# Editing an antibody Fv against a nickel uptake protein

The target is the nickel uptake substrate-specific transmembrane region from Planctomycetota.

Target sequence, possibly a single domain: MARAVCLFAVAGLLLSGCSDEAADMPELGYVQGVVTLDSQPLKGVTIYFKPEVGRPSLGKADESGHYKAMYRIDKEGVKVGPNRVHLEWGLDDSGPKIPAAFGAKSDLKLEVKPGKNEFNIDAVSTTAKK

Starting Fv, numbered sequentially along each chain: VH: QVQLQESGPGLVKPSETLSLTCTVSGFDIWGYYWHWVRQAPGKGLEWLGVISPLDYVRYNTPFTSRLTISVDTSKNQFSLKLSSVTAADTAVYYCARGEGNYIAHWGQGTLVTVSS VL: EIVLTQSPDFQSVTPKEKVTITCRASQSIGSNLHWYQQKPDQSPKLLIKHASTLESGIPSRFSGSGSGTDFTLTINSLEAEDAATYYCQQHSKLPFTFGQGTKLEIK

The predicted pose of the binder on its target:
């Protein structure tokens, strides 16, 4: 655990914004990609990246199905190493049902590397395939 | 293990703002839904609102103009402010962690009495 | 908003008996219903999620069933510790709403 030291000496300005970002941050990789269901953008879905240890990172798909995974509300990134991945609708969802293999029973995994990672999720419903 | 603890004044005067904080222990607040629910003495449960992991809020309709829910990830806390309170706002207030659309973990609750 | 109506409001029950509590929704909510138990002076506790899925650590004498508008919580072979108030809660549509509660007392 490391702490930022807050200084009081700058033209009479008090700075009290102590950031723990650099001290407690794990190594992060940048993860983005596109999420579709049966080839249609899955707008508004939340993508969870869950490491073996530590907090998850989250992304939210835009109108084209594109997401960027966020480690915190204002910090892009996913903890480097193995992450389990699943899709979930938010509380007032109106989208199609997420197949269990991509949601509650997902076995999707991504080994996140330092730097840029592209990860697309091409979900297929069981109804769409015989 | 997850522990949730409500804190704040137990007595609030009418027309003032009720302010509560929920401190989360043993779990990172990021990535989950955080709810406030209240229960007037001898009455049922009333859902007040929720803040999402992506920082959007939803409030129960009667509270839209008076209720603010916020999160402070640096302190692992989330908060409730209810303005312009009356005796009708006397209740036990619970903070709770949602797992998607159901509420899995509840705080112990704190009684707030609105009285002169 | 979706109104949940529980029945009965109050019931005096005998240990070892089967108890059934119902919850009726004002419109179809699929299986988007949860059941909570609240003992006197305690916080609510999740019993059943998604109408029929038992929460980890909850005794198997509790079960839930139903879909659409009609839901049932069943307690098989009631125990004295089950004296509590039971609430259903819907999550199909915001705002989330609770039933008015069903209070069980031991005879």
């Amino acid at each position: 655990m490391a702490r930022a030291v807050c200084l009081f000496a700058v033209a009479g300005l008090l700075l009290s914004g102590c950031s723990d970002e650099a001290a407690d941050m794990p190594e992060l990789g940048y993860v983005q990609g596109v999420v579709t269901l049966d080839s249609q953008p899955l707008k508004g879905v939340t993508i969870y990246f869950k490491p073996e240890v530590g907090r998850p990172s989250l992304g939210k798909a835009d109108e084209s199905g594109h997401y960027k995974a966020m480690y915190r509300i204002d910090k892009e990134g996913v903890k480097v190493g193995p992450n389990r991945v699943h899709l979930e609708w938010g509380l007032d969802d109106s989208g199609p049902k997420i197949p269990a293999a991509f949601g509650a029973k997902s076995d999707l995994k991504l080994e996140v590397k330092p730097g840029k990672n592209e990860f697309n999720i091409d979900a297929v419903s069981t109804t769409a395939k015989k | 293990q997850v522990q949730l603890q409500e804190s704040g004044p137990g007595l609030v005067k009418p027309s003032e703002t009720l302010s509560l904080t929920c401190t989360v222990s043993g779990f990172d607040i990021w990535g989950y839904y955080w709810h406030w629910v209240r229960q007037a003495p001898g009455k049922g449960l009333e859902w007040l609102g929720v803040i999402s992991p992506l920082d959007y809020v939803r409030y129960n309709t009667p509270f839209t103009s008076r209720l603010t829910i916020s999160v402070d990830t640096s302190k692992n806390q989330f908060s409730l402010k209810l303005s312009s309170v009356t005796a009708a706002d006397t209740a036990v207030y619970y903070c709770a962690r949602g797992e998607g659309n159901y509420i899995a973990h509840w705080g112990q609750g704190t009684l707030v009495t609105v009285s002169s | 908003e979706i109104v949940l109506t529980q029945s009965p409001d109050f019931q005096s029950v005998t240990p070892k008996e089967k108890v059934t509590i119902t919850c009726r929704a004002s419109q179809s909510i699929g299986s988007n219903l949860h059941w909570y138990q609240q003992k006197p002076d305690q916080s609510p506790k999740l019993l059943i999620k998604h109408a029929s899925t038992l929460e980890s650590g909850i005794p198997s004498r509790f079960s839930g069933s139903g879909s659409g508008t009609d839901f049932t919580l069943t307690i098989n072979s009631l125990e004295a510790e089950d004296a509590a108030t039971y609430y259903c809660q819907q999550h199909s549509k915001l705002p989330f709403t609770f039933g008015q509660g069903t209070k069980l007392e031991i005879k």

All structures and outcomes here are computed predictions, and none has been checked by experiment.

## Heavy-chain Tyr33Leu + Pro53Val + Gly100Arg

With Tyr33Leu + Pro53Val + Gly100Arg, predicted association with the target deteriorates. In the starting Fv, heavy-chain Tyr33 rests against target Leu91, heavy-chain Pro53 meets target Leu58, and heavy-chain Gly100 grazes target Glu88 and Leu91. The mutant cannot be placed reliably, so its contacts are unknown. The starting Fv remains the working design.

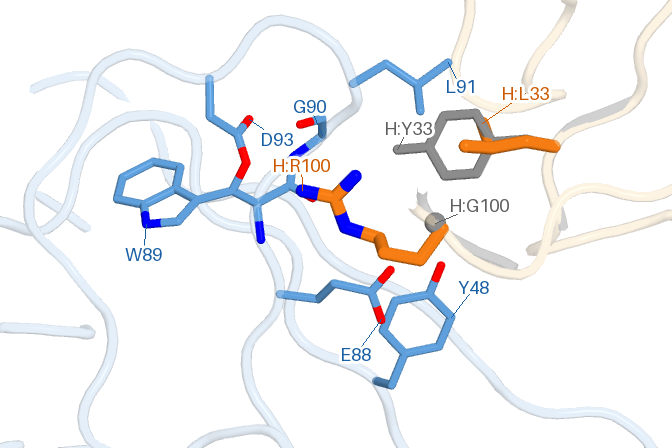
Heavy-chain Gly100Arg and Tyr33Leu are overlaid on the earlier pose near target Glu88 and Leu91, with old side chains gray, new ones orange and target residues blue. The close-ups each come from a single predicted structure, whose polar contacts are dashed; a bond that most other predictions lack is treated as absent in the text.

## Heavy-chain Gly31Met + Pro53Val + Leu54Tyr

If Gly31Met + Pro53Val + Leu54Tyr is tested, it is expected to come out about level with the working design. Heavy-chain Gly31 offers a backbone hydrogen bond to target Tyr48, whereas methionine lies against target Tyr48 and Pro56. Valine gives up proline's contact with target Leu58, but heavy-chain Tyr54 picks it up, leaving target Lys60, reaching Arg72 and hydrogen-bonding to the Pro56 and Tyr71 backbones.

Meanwhile, heavy-chain Trp30 loses target Tyr71, and heavy-chain Asp28 loses its packing against target Arg55. Gains and losses plausibly cancel, and the edits are not kept.

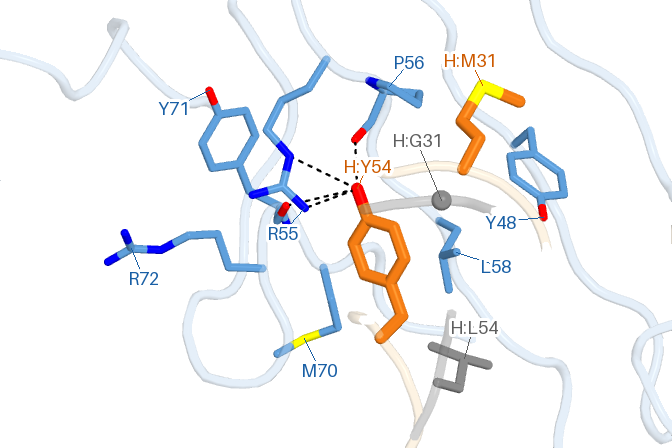
Heavy-chain Leu54Tyr and Gly31Met are shown with target Tyr48, Pro56, Leu58 and Tyr71.

## Heavy-chain Val50Ile + Leu54Asn + Asn101Met

If we introduce Val50Ile + Leu54Asn + Asn101Met, we expect looser binding. Beforehand, heavy-chain Val50 touches target Leu91, heavy-chain Asn101 skims it, and heavy-chain Leu54 leans on target Lys60. The mutant has no dependable pose to explain the decline, and we set it aside.

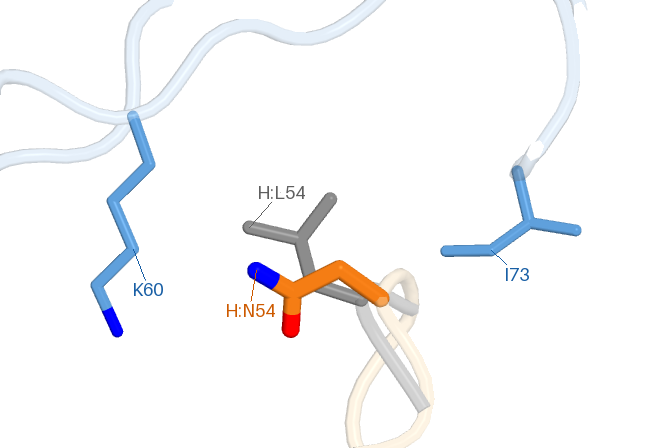
Heavy-chain Leu54Asn is overlaid on the earlier pose beside target Lys60 and Ile73.

## Heavy-chain Leu54Trp

Note that Leu54Trp improves predicted affinity for the target. Where leucine contacts target Lys60, tryptophan settles against target Leu58. Its broad indole ring probably covers this hydrophobic strand residue better than a short branched side chain can. Tyrosine also reaches that leucine without a net gain, but its companion edits blur the comparison. Here the edit stands alone, so it earns the credit and enters the working design.

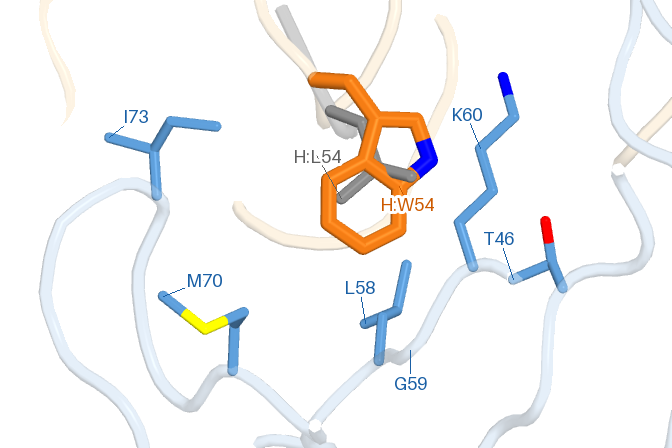
Heavy-chain Leu54Trp is shown with target Thr46, Leu58, Gly59 and Lys60.

## Heavy-chain Gly100Arg

With Gly100Arg alone, modelled association deteriorates sharply. The glycine only brushes target Glu88 and Leu91, and the mutant yields no trustworthy pose. Arginine may look like a natural partner for glutamate, but replacing glycine also adds bulk and restricts the backbone, which this CDR-H3 may accommodate poorly in its present setting. The edit is not kept.

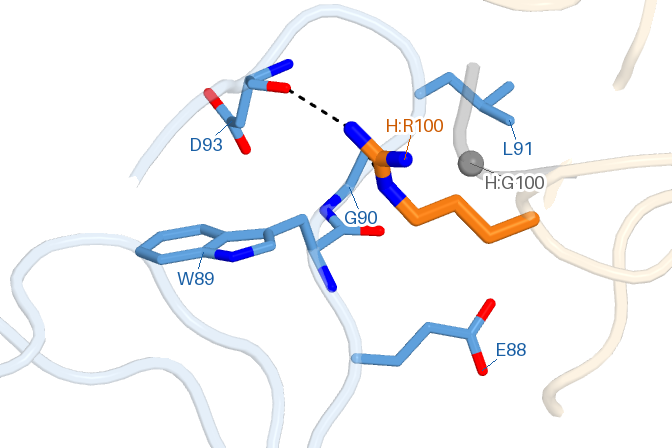
Heavy-chain Gly100Arg is shown with target Glu88, Trp89, Gly90 and Leu91.

## Heavy-chain Asp55Leu + Tyr56Asp + Gly100Arg

If Asp55Leu + Tyr56Asp + Gly100Arg is tested, it is predicted to come out ahead of the working design. Heavy-chain Arg100 now lies along target Glu88 and hydrogen-bonds to the backbone of target Trp89 and Gly90. Arginine's long reach and hydrogen-bond donors suit an exposed loop backbone.

Heavy-chain position 55 loses a faint contact with target Ile73, and heavy-chain position 56 trades packing against target Asp92 for a light touch on target Lys60. Nearby, heavy-chain Trp54 gains contact with target Ile73 and Thr46, including a hydrogen bond to the threonine.

Since arginine alone fares so poorly, the CDR-H2 edits may let the Fv sit in a way that accommodates it, though their separate roles are unresolved. All three edits are carried forward.

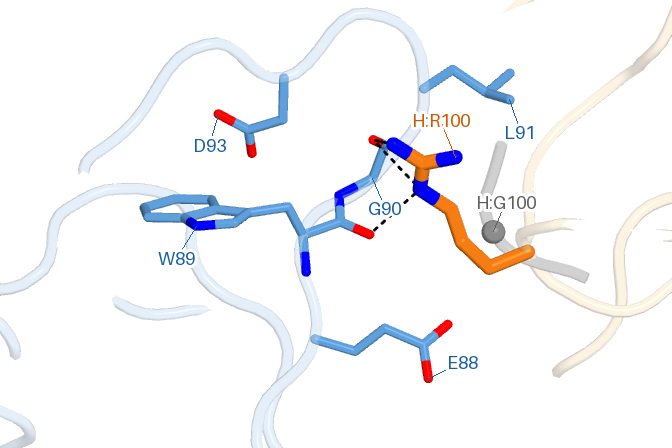
Heavy-chain Gly100Arg appears beside target Glu88, Trp89, Gly90 and Asp93.

## Heavy-chain Asp28Glu + Tyr33Ile + Arg58His

If we introduce Asp28Glu + Tyr33Ile + Arg58His, the prediction is looser binding. Heavy-chain Asp28 forms salt bridges with target Arg55 and Arg72, while glutamate retains only the former. Heavy-chain Ile33 still meets target Leu91. Heavy-chain His58 touches and hydrogen-bonds to target Asp92 but lacks arginine's salt bridge.

Heavy-chain Arg100 also loses its bonds to the target backbone. These polar losses probably outweigh the new contacts of heavy-chain Trp30 with target Arg55 and Tyr71. The working design stands.

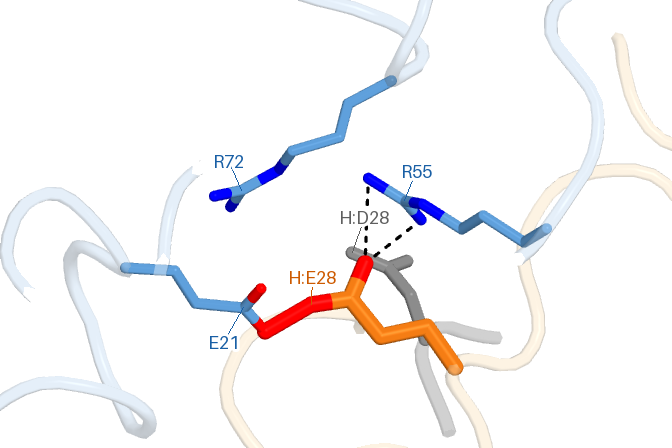
Heavy-chain Asp28Glu is shown with target Glu21, Arg55 and Arg72.

## Heavy-chain Tyr33Arg + Trp54Asn + Arg100Val

Note that Tyr33Arg + Trp54Asn + Arg100Val greatly weakens predicted affinity. Without a credible pose, we can only infer from the old contacts. Arginine brings charge to a position facing hydrophobic target Leu91, asparagine lacks the ring that covers target Leu58 through Lys60, and valine's side chain cannot hydrogen-bond to the target loop. We discard the mutant.

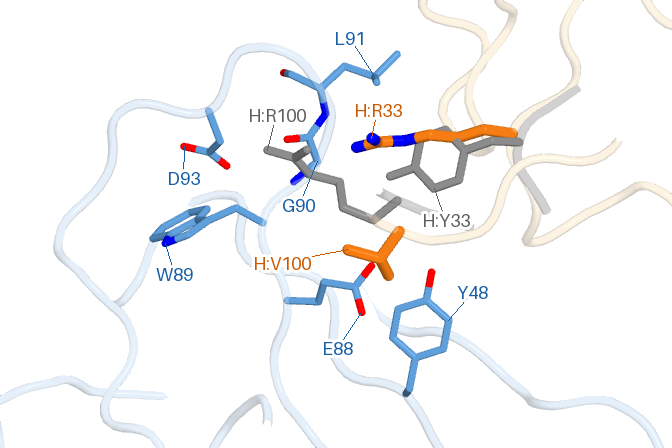
Heavy-chain Arg100Val and Tyr33Arg are overlaid on the earlier pose near target Glu88 through Leu91.

## Heavy-chain Asp28Ala + Ser52Gln + Arg100Phe

With Asp28Ala + Ser52Gln + Arg100Phe, computed association deteriorates severely, and the mutant's placement is uncertain. Alanine removes the charge paired with target Arg55 and Arg72, while glutamine enlarges a serine that touches target Leu91. Phenylalanine keeps arginine's bulk without its donors for the target backbone. Any of these could matter, and none is kept.

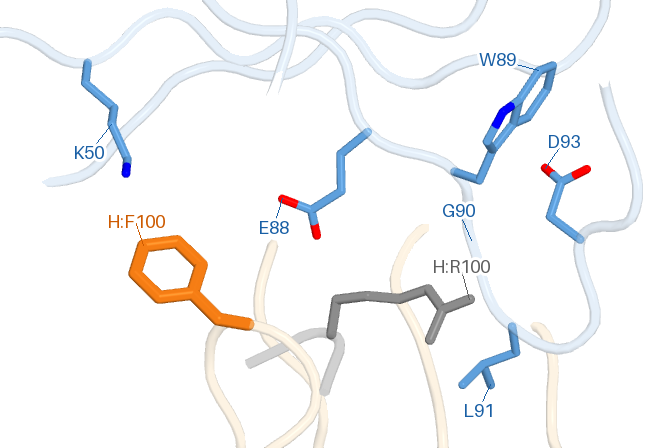
Heavy-chain Arg100Phe is overlaid on the earlier pose near target Lys50, Glu88, Trp89 and Gly90.

## Heavy-chain Glu99Asp

If Glu99Asp is tested, it is expected to finish roughly even with the working design. Neither acid makes lasting contact with the target. Neighboring heavy-chain Arg100 loses its hydrogen bond to target Trp89, suggesting that this particular bond can be spared. The glutamate stays.

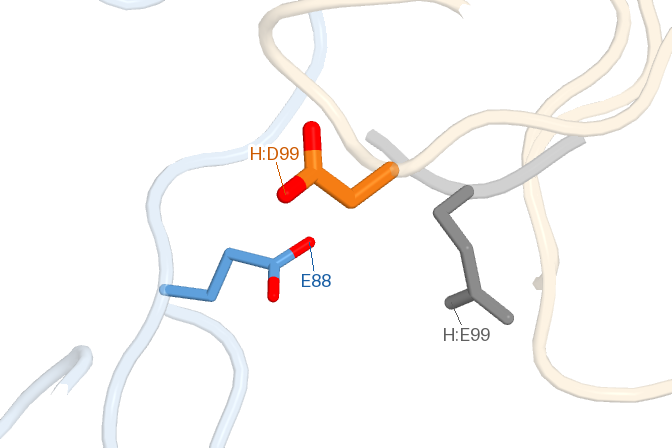
Heavy-chain Glu99Asp is shown with target Glu88.

## Heavy-chain Trp30Gln + Tyr32Asp + Tyr33Val

If we introduce Trp30Gln + Tyr32Asp + Tyr33Val, we expect much looser binding. Heavy-chain Trp30 normally spreads across target Leu58 and Met70 through Ile73. Heavy-chain Tyr32 grazes target Arg55 and Pro56, and heavy-chain Tyr33 meets target Leu91. Stripping these rings from CDR-H1 probably removes substantial packing surface, although no reliable pose confirms it. The working design is unchanged.

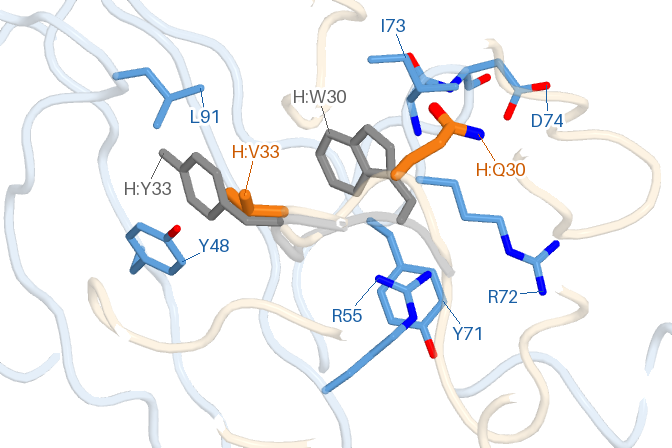
Heavy-chain Trp30Gln and Tyr33Val are overlaid on the earlier pose with target Tyr71, Arg72, Ile73 and Leu91.

## Heavy-chain Ser52Asp + Asn101Thr + Tyr102Ile

Note that Ser52Asp + Asn101Thr + Tyr102Ile improves predicted affinity. Heavy-chain position 52 loses contact with target Leu91, which heavy-chain Thr101 now just reaches. Heavy-chain position 102 has no persistent target contact before or after. These contacts do not explain the gain. The edits join the working design together.

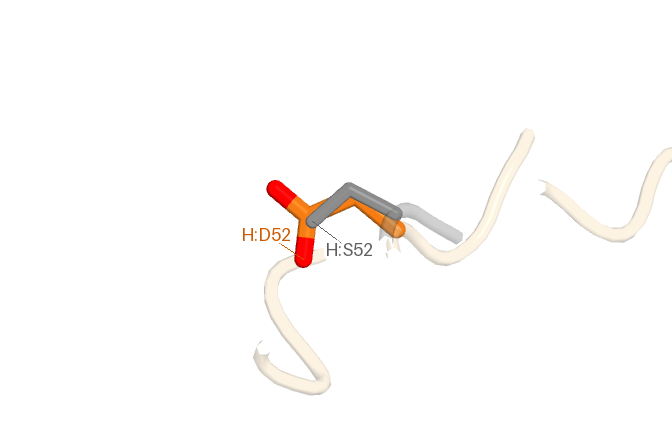
Heavy-chain Ser52Asp is shown with the old binder overlaid on the new pose and no target residue near enough to draw.

## Heavy-chain Tyr33Ser + Val50Lys + light-chain Phe96Leu

With heavy-chain Tyr33Ser + Val50Lys + light-chain Phe96Leu, predicted association falls steeply. All three original side chains gather around target Leu91. Shrinking the aromatics and adding a charged lysine probably dismantles that hydrophobic pocket, though the mutant cannot be positioned with confidence. These edits are dropped.

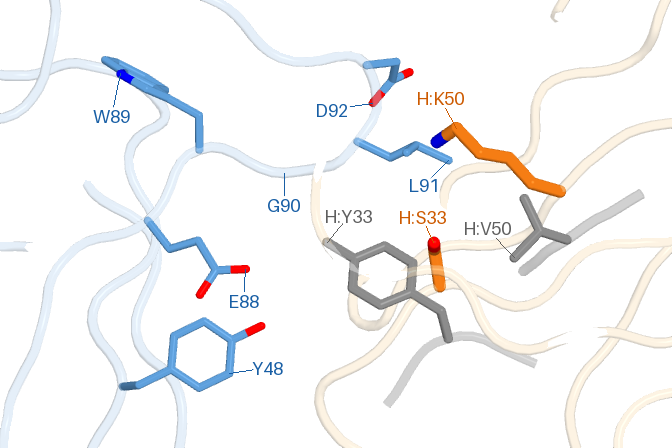
Heavy-chain Tyr33Ser and Val50Lys are shown with target Tyr48, Leu91 and Asp92.

## Heavy-chain Trp30Phe + Trp54Asn + Arg100Val

If Trp30Phe + Trp54Asn + Arg100Val is tested, it is predicted to fall far behind the working design. There, heavy-chain Trp30 hydrogen-bonds to the target Tyr71 backbone, heavy-chain Trp54 to target Thr46, and heavy-chain Arg100 to the target Trp89 and Gly90 backbones. The smaller replacements probably sacrifice both packing and hydrogen bonds, but no convincing pose emerges. The mutant is not retained.

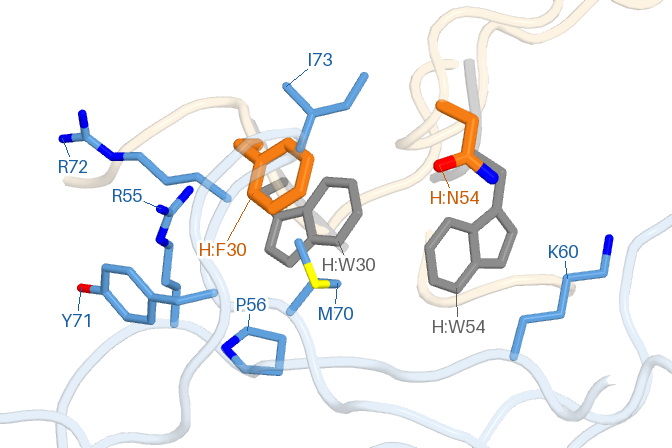
Heavy-chain Trp30Phe and Trp54Asn are shown with target Lys60, Met70, Tyr71 and Ile73.

## What this target wants from a binder

The best design carries heavy-chain Ser52Asp + Leu54Trp + Asp55Leu + Tyr56Asp + Gly100Arg + Asn101Thr + Tyr102Ile. It is predicted to be far better than the starting Fv, with moderate confidence in its modelled interface.

Its sequence: VH: QVQLQESGPGLVKPSETLSLTCTVSGFDIWGYYWHWVRQAPGKGLEWLGVIDPWLDVRYNTPFTSRLTISVDTSKNQFSLKLSSVTAADTAVYYCARGERTIIAHWGQGTLVTVSS VL: EIVLTQSPDFQSVTPKEKVTITCRASQSIGSNLHWYQQKPDQSPKLLIKHASTLESGIPSRFSGSGSGTDFTLTINSLEAEDAATYYCQQHSKLPFTFGQGTKLEIK

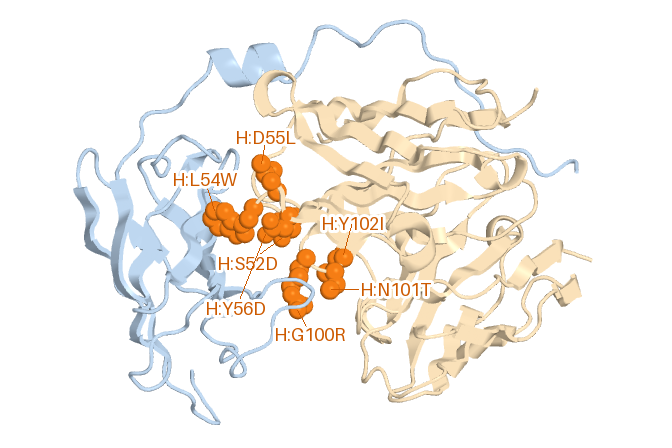
The whole complex is shown with the target pale blue, the binder pale orange and side chains that differ from the start as orange spheres.

The predictions favor large aromatics that can also donate hydrogen bonds around target Leu58. Heavy-chain Trp30 extends over target Met70 through Ile73, while heavy-chain Trp54, the only edit with an isolated benefit, reaches target Thr46 and Lys60. Around target Leu91, they favor a hydrophobic pocket built from heavy-chain Tyr33 and Val50 and light-chain Leu94 and Phe96.

They also favor complementary charges, with heavy-chain Asp28 facing target Arg55 and Arg72, and heavy-chain Arg58 facing target Asp92. Heavy-chain Arg100 suits the target backbone at Trp89 and Gly90, but appears in improved designs only alongside heavy-chain Leu55 and Asp56.

Judging mostly from combined edits, the predictions argue against shrinking the interface aromatics, putting charge into the pocket around target Leu91, or giving up the salt bridges.